# Fitting a helical minibinder to a CheW-like domain

How can a pair of helices cover a greasy patch while satisfying the polar backbone of the loops around it? That is the problem this site, on a CheW-like domain-containing protein from Pseudomonadota, poses for a 63-residue minibinder. Every structure and outcome here is a computed prediction, with no experiment behind it.

Target: MADPNQYLRLQLGETSYLLPSASGFTIEQREHLITNKSPDGNVAAWQSLRSQRLPAYCLDGMLRVMRHDDWHRAVFLEASPHAVGLVVNEVQLVPRSETVVSPFTPLGLAPTRRGHLFSGAWVTGNRIVLVFDPKAFVAYLQSLGDA

Starting binder: MTEEKKEKFRKELEKQLDLLEKDIKKAVKAFAGDEDEKKIIKEFRKQFIERMLKIYDYIAKEE

Folding the sequences together gives this model.
């Protein structure tokens, strides 16, 4: 059972995001991943499980694919039919009690087929830390393909 | 995104920022004090909206 009282704090480039941890995830260290040596394609690394490879992607703070070698682990998010991953340098568990997340619910149709990517916002310091909608974020990662 | 979709989304983002205005004012006051508060909030909102539009434009480009 995922802990509904926590967020994952994900540092993507220069930007932090929060992801509700209730949807389920695992963390794999880089030495247990297969790094993609090809310069082409969106996949940064794979987790090899039995007869399948689970892709992990490297994103910048604007959520664009940005392959680089400065990451130490991957977070694999539960998804159907298979989990999908995100390589990161740092990941932290943050209790909800340490945040002040407000709803972030733009009305109307989302500008993308994958829906609105964010469901919450936390104003802290001089920035807004956005909270991913897990289903929409997973759908975005799934759209990035196997290569 | 089309310019029509961008403008519609921009208006919704402004509404969300309006709902966060008290939190934004508190944060800016704590960070920068009282001087130039109005100018700093205006720039903060502008940068946030531009960032959101860029993110969604990138993701929607094949649509």
């Amino acid at each position: 059972m995922a802990d509904p009282n926590q967020y994952l704090r994900l540092q993507l480039g220069e930007t932090s995001y929060l992801l509700p941890s209730a949807s389920g995830f695992t963390i794999e260290q880089r030495e247990h991943l297969i790094t993609n040596k090809s310069p082409d394609g969106n996949v940064a690394a794979w987790q090899s499980l039995r007869s399948q490879r689970l892709p992990a992607y490297c994103l910048d703070g604007m959520l664009r694919v940005m392959r680089h070698d400065d990451w130490h682990r991957a977070v694999f998010l539960e998804a159907s039919p298979h989990a999908v991953g995100l390589v990161v340098n740092e990941v932290q568990l943050v209790p909800r009690s340490e945040t002040v997340v407000s709803p972030f619910t733009p009305l109307g149709l989302a500008p993308t087929r994958r829906g609105h990517l964010f469901s919450g916002a936390w104003v802290t310091g001089n920035r807004i830390v956005l909270v991913f909608d897990p289903k929409a974020f997973v759908a975005y990662l799934q759209s990035l393909g196997d290569a | 995104m089309t310019e029509e979709k961008k403008e519609k989304f921009r208006k919704e983002l402004e509404k969300q920022l309006d709902l966060l205005e008290k939190d934004i004012k508190k944060a800016v006051k704590a960070f920068a004090g009282d001087e130039d508060e109005k100018k700093i909030i205006k720039e903060f909102r502008k940068q946030f909206i531009e960032r959101m539009l860029k993110i969604y434009d990138y993701i929607a480009k094949e649509e």

Mutations are always in the binder, and each round builds on the current lead, initially the starting design.

## Round 1: E12Y, Q16F

Is this variant worse at binding than the current lead?

Prediction: Yes, worse. Binder E12 and Q16 hydrogen-bond to the target backbone at L107 and T105, respectively. Tyrosine takes over the T105 bond, and phenylalanine meets target F104 and A121. Losing the L107 bond and some helix 2 packing may outweigh this.

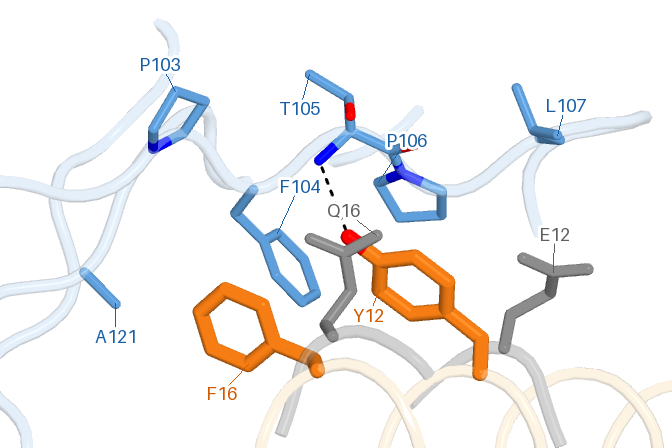
Q16F and E12Y beside target F104, T105 and L107, with old side chains gray, new ones orange and target residues blue. Only one of the repeated predictions is pictured each time, with dashes for its possible hydrogen bonds; some don't hold up in repeat predictions, and the text doesn't count them.

## Round 2: Q16Y, R51L

Do these mutations impair binding?

Prediction: No, binding stays about level, and the lead stands. Tyrosine shifts a backbone hydrogen bond from target T105 to S102. Leucine gives up arginine's bond to target Y17 but reaches L130, plausibly an even trade.

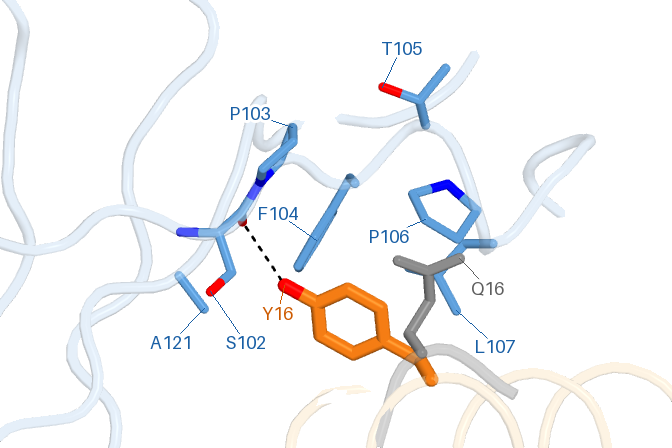
Q16Y near target S102, F104 and T105.

## Round 3: A27S, F44M

Better binder, worse binder, or equivalent?

Prediction: Better, and it becomes the lead. Where alanine only grazes the target, serine rests against V123 and hydrogen-bonds to the G125 backbone. Methionine keeps phenylalanine's contacts with target N126 and R127, though not I128. The new bond may help, but neither mutation is tested alone.

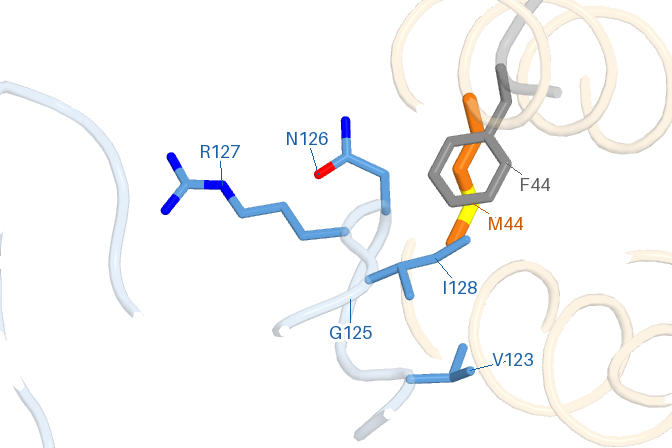
F44M beside target N126, R127 and I128.

## Round 4: L17W, K54Y

Is this a stronger binder or a weaker one?

Prediction: Neither, so the lead stays. Tryptophan firms up a marginal contact with target I128. Tyrosine keeps lysine's contact with target M62 and hydrogen-bonds to R64. Packing lost elsewhere, at target V123 and F104, may cancel these gains.

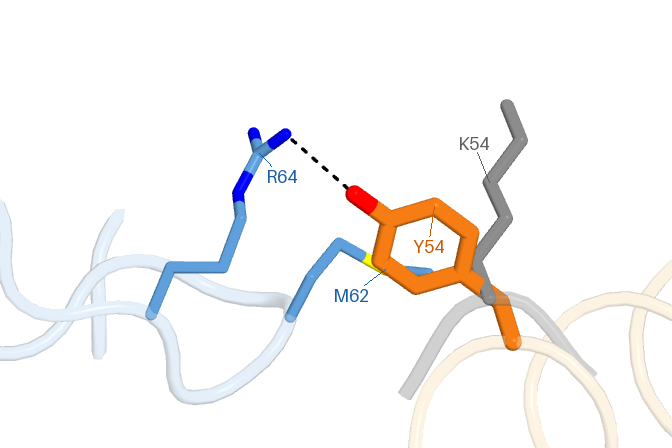
K54Y with target M62 and R64.

## Round 5: L20M, F31Y, R51Q

Should this count as a downgrade?

Prediction: No, an upgrade, and all three mutations carry forward. Methionine settles against target S102, which leucine only brushes, and tyrosine keeps a ring on target G125 and N126. Glutamine retains the hydrogen bond to target Y17, exchanging arginine's T15, M62 and I128 contacts for L130. A neutral amide may suit these largely nonpolar surroundings, though its share of the gain is unknown.

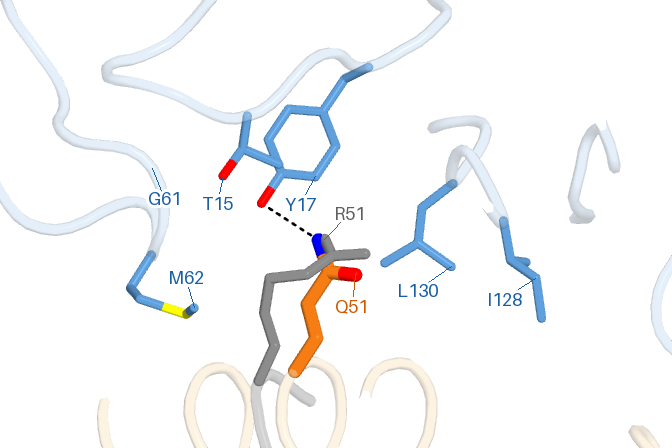
R51Q among target Y17, M62 and L130.

## Round 6: F9V, I24L, V28R

Can I order this without worrying about losing binding?

Prediction: No, binding likely drops sharply. Binder F9 spans target L107, P111 and H116, whereas valine hardly reaches P111. Leucine adds target I128 to its V123 contact, and arginine stays peripheral. Removing the ring from the target loop is a plausible cause.

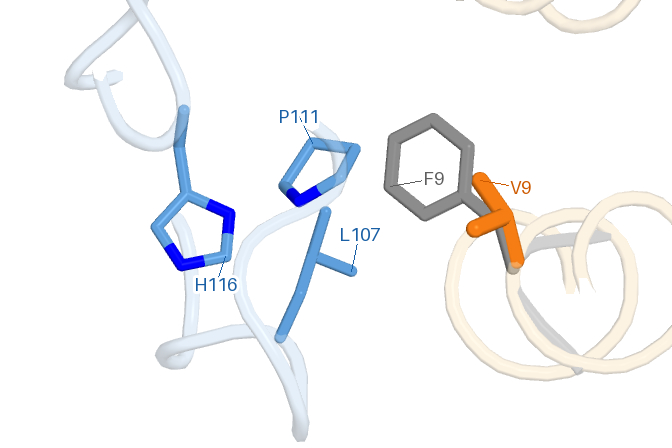
F9V beside target L107, P111 and H116.

## Round 7: M20T, F48V, Y56K

Does this variant bind worse than the current lead?

Prediction: Yes, worse. Binder Y56 nestles into the target loop from P111 to F118, hydrogen-bonding to H116 and the L117 backbone; lysine touches only target L107. Valine loses target F104, while threonine keeps S102. The missing rings probably matter.

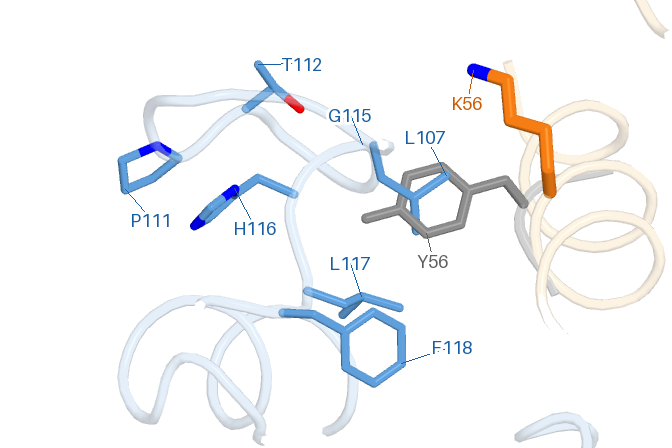
Y56K among target L107, H116, L117 and F118.

## Round 8: D23P, A60D

Does this pair impair binding?

Prediction: No, binding is left intact, and the lead is unchanged. Proline drops aspartate's hydrogen bond to target S102 but stays against V123, while the new aspartate meets target T112. Proline usually strains a helix, and the contacts do not explain this tolerance.

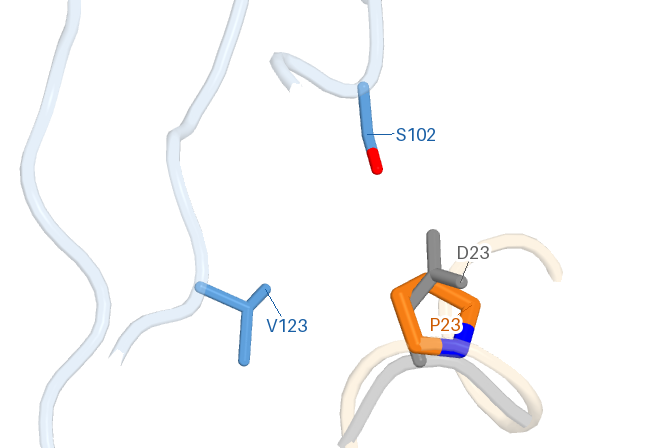
D23P near target S102 and V123.

## Round 9: L13I, Y56I

Is this binder better, worse, or equivalent?

Prediction: Worse. Neither isoleucine holds a steady contact, so position 13 loses target L107 and position 56 loses its whole loop network. A short, branched side chain seems a poor substitute for tyrosine's reach and hydroxyl, although both mutations may contribute.

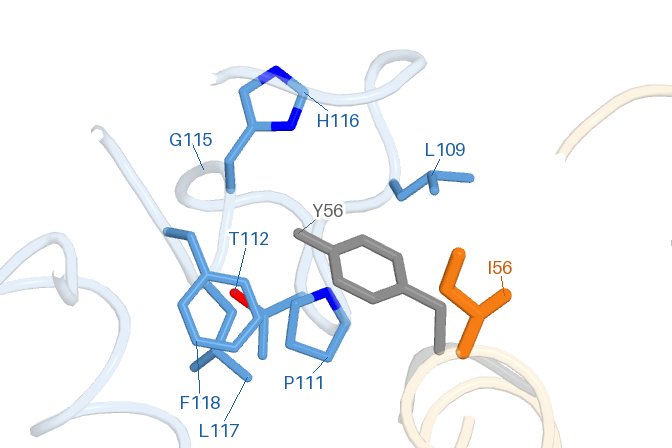
Y56I beside target P111, H116 and L117.

## Round 10: Y31Q, I40S

Which describes this variant, stronger or weaker?

Prediction: Weaker. Tyrosine lies against target G125 and N126, which glutamine merely skims. Position 40 hardly reaches target N126 with either side chain, so losing the flat ring is the likelier cause.

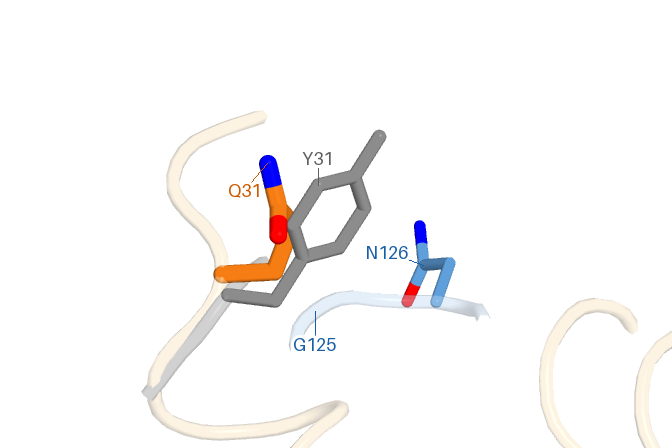
Y31Q with target G125 and N126.

## Round 11: M1V, F9W, E63D

Is this a downgrade from the current lead?

Prediction: Yes, a downgrade. Valine loses target P111. Tryptophan keeps it and bonds to the target's L109 backbone, but leaves L107 and H116. Aspartate, perhaps too short, loses glutamate's salt bridge to target R114 and backbone bonds to R113 and R114.

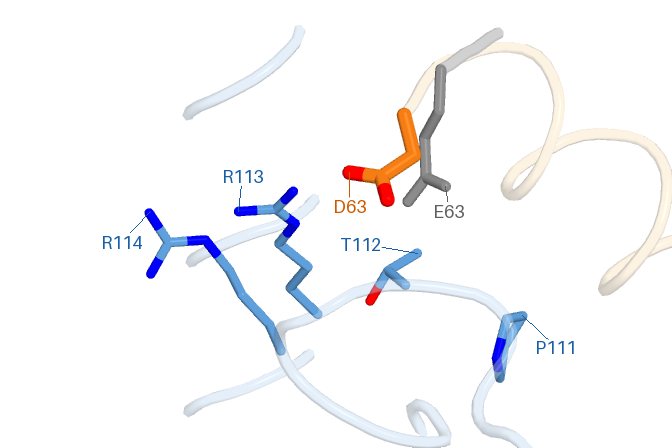
E63D near target T112, R113 and R114.

## Round 12: T2S, R10K, D23P

Can I order this and expect to keep binding?

Prediction: Yes, binding should hold steady, though the lead is not replaced. Binder positions 2 and 10 make no lasting contact before or after. Proline again gives up the bond to target S102, suggesting that it is dispensable.

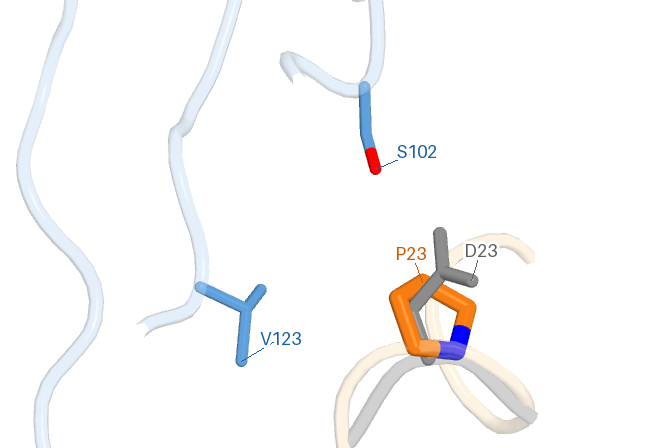
D23P beside target S102 and V123.

## Round 13: E12H, I55L

Is this variant a poorer binder?

Prediction: Yes, poorer. Histidine keeps target L107, adding P106 and a backbone bond to T105. Leucine keeps target M62, L63 and F118 but loses Y17. Other packing shifts both ways, and the contacts offer no clear explanation.

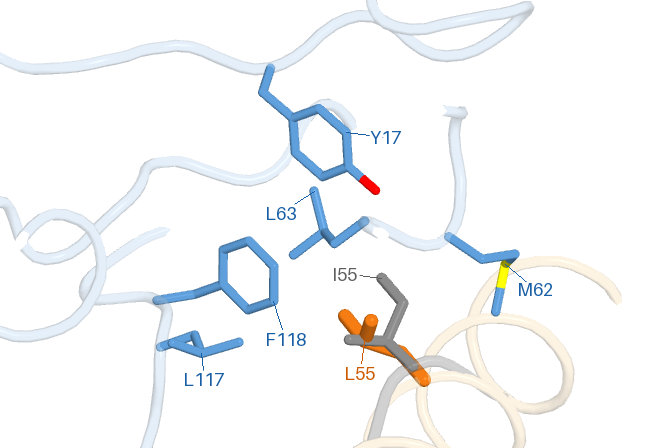
I55L among target Y17, M62, L63 and F118.

## Round 14: D23P, E37M, A60D

Do these mutations harm binding?

Prediction: No, binding is preserved, and the lead stands. Proline largely withdraws from target S102 and V123. Binder position 37 stays off the interface and position 60 at its fringe, which may explain their tolerance.

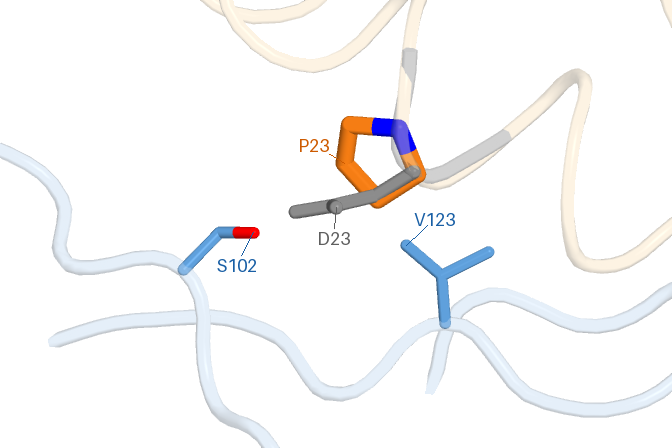
D23P with target S102 and V123.

## Round 15: E12D, L17H

How does this binder rate: better, worse, or equivalent?

Prediction: Equivalent, so neither mutation is kept. Aspartate preserves glutamate's charge and its contact with target L107. Histidine, like leucine, only brushes target I128.

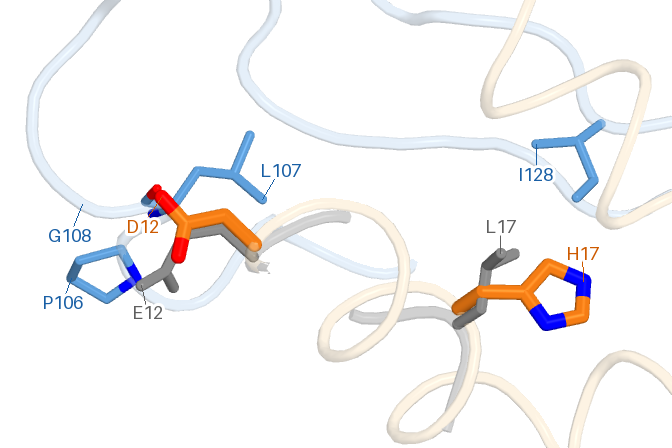
E12D and L17H near target L107 and I128.

## Round 16: E37P, A60D

Stronger or weaker than the current lead?

Prediction: Neither, and the lead remains. Binder position 37 still has no steady partner, and position 60 still just grazes target P111 and T112, so little seems to depend on them.

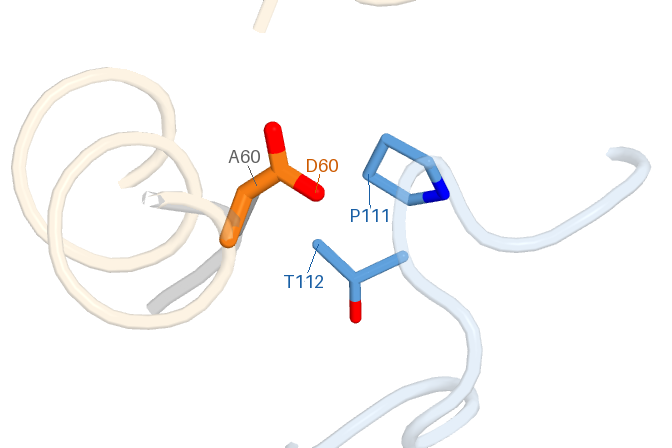
A60D beside target P111 and T112.

## Round 17: Y31F, F48M, I55V

Should we consider this a downgrade?

Prediction: No, a lateral move that is not adopted. Phenylalanine still covers target G125 and N126, and methionine preserves contacts with target F104, I128 and L130. Valine loses target Y17 just as leucine does in round 13, so that loss alone is unlikely to explain the earlier drop.

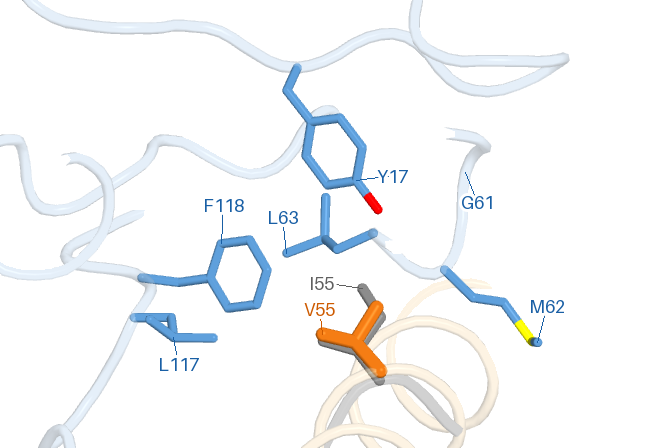
I55V among target Y17, M62, L63 and F118.

## Round 18: M1I, I24M, M44Q

Can I order this without risking binding?

Prediction: No, binding likely drops. Isoleucine keeps target P111, and the new methionine adds target I128 to V123. Glutamine bonds to the target's N126 backbone but leaves R127 and I128, suggesting that nonpolar packing serves position 44 better.

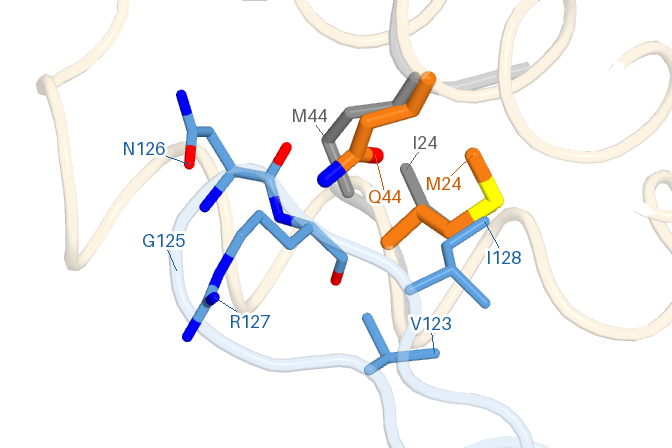
M44Q and I24M near target V123, N126, R127 and I128.

## Round 19: F9W, Q16M, I24K

Is this variant worse at binding?

Prediction: Yes, far worse. Tryptophan trades target L107 for L109 and A110. Methionine keeps target F104 but loses glutamine's bond to the T105 backbone. Lysine replaces isoleucine against nonpolar target V123, where a charge may be costly. All three could contribute.

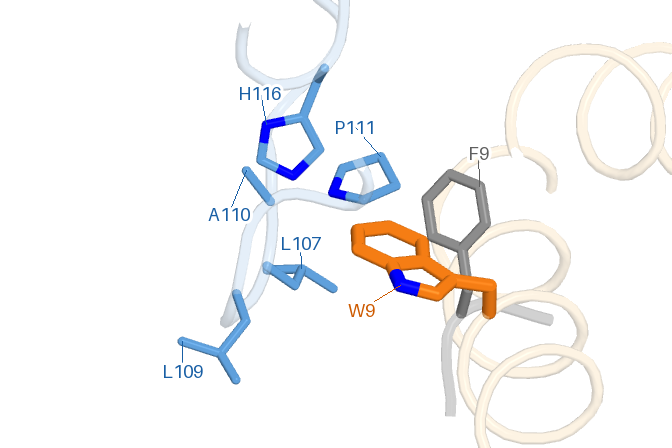
F9W among target L107, L109, P111 and H116.

## Final design: L20M, A27S, F31Y, F44M, R51Q

The best design combines rounds 3 and 5. It is predicted to bind far better than the start, with a confidently modelled interface.

Final binder: MTEEKKEKFRKELEKQLDLMEKDIKKSVKAYAGDEDEKKIIKEMRKQFIEQMLKIYDYIAKEE

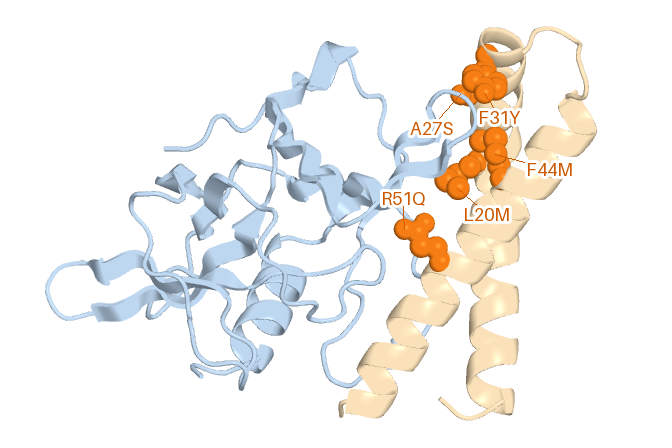
The final complex, with the target pale blue, the binder pale orange and side chains that differ from the start as orange spheres.

## What this target wants

Because mutations come in groups, these preferences are inferences. The predictions favor binder F9 and Y56 against the target loop around P111, and an aromatic ring at position 31 over target G125 and N126. They favor sizeable nonpolar side chains at binder positions 24, 44 and 48, covering target V123, I128 and F104, and isoleucine or valine at 55.

Around this core, they favor polar groups that reach their partners: binder Q16 and S27 to the target backbone at T105 and G125, Q51 to target Y17, and E63 to target R114. Binder positions 17, 23, 37 and 60 appear tolerant.

Designs are predicted to fare worse when they replace F9 with valine or tryptophan, remove the ring at 31 or 56, shorten E63, or put lysine at 24 or glutamine at 44.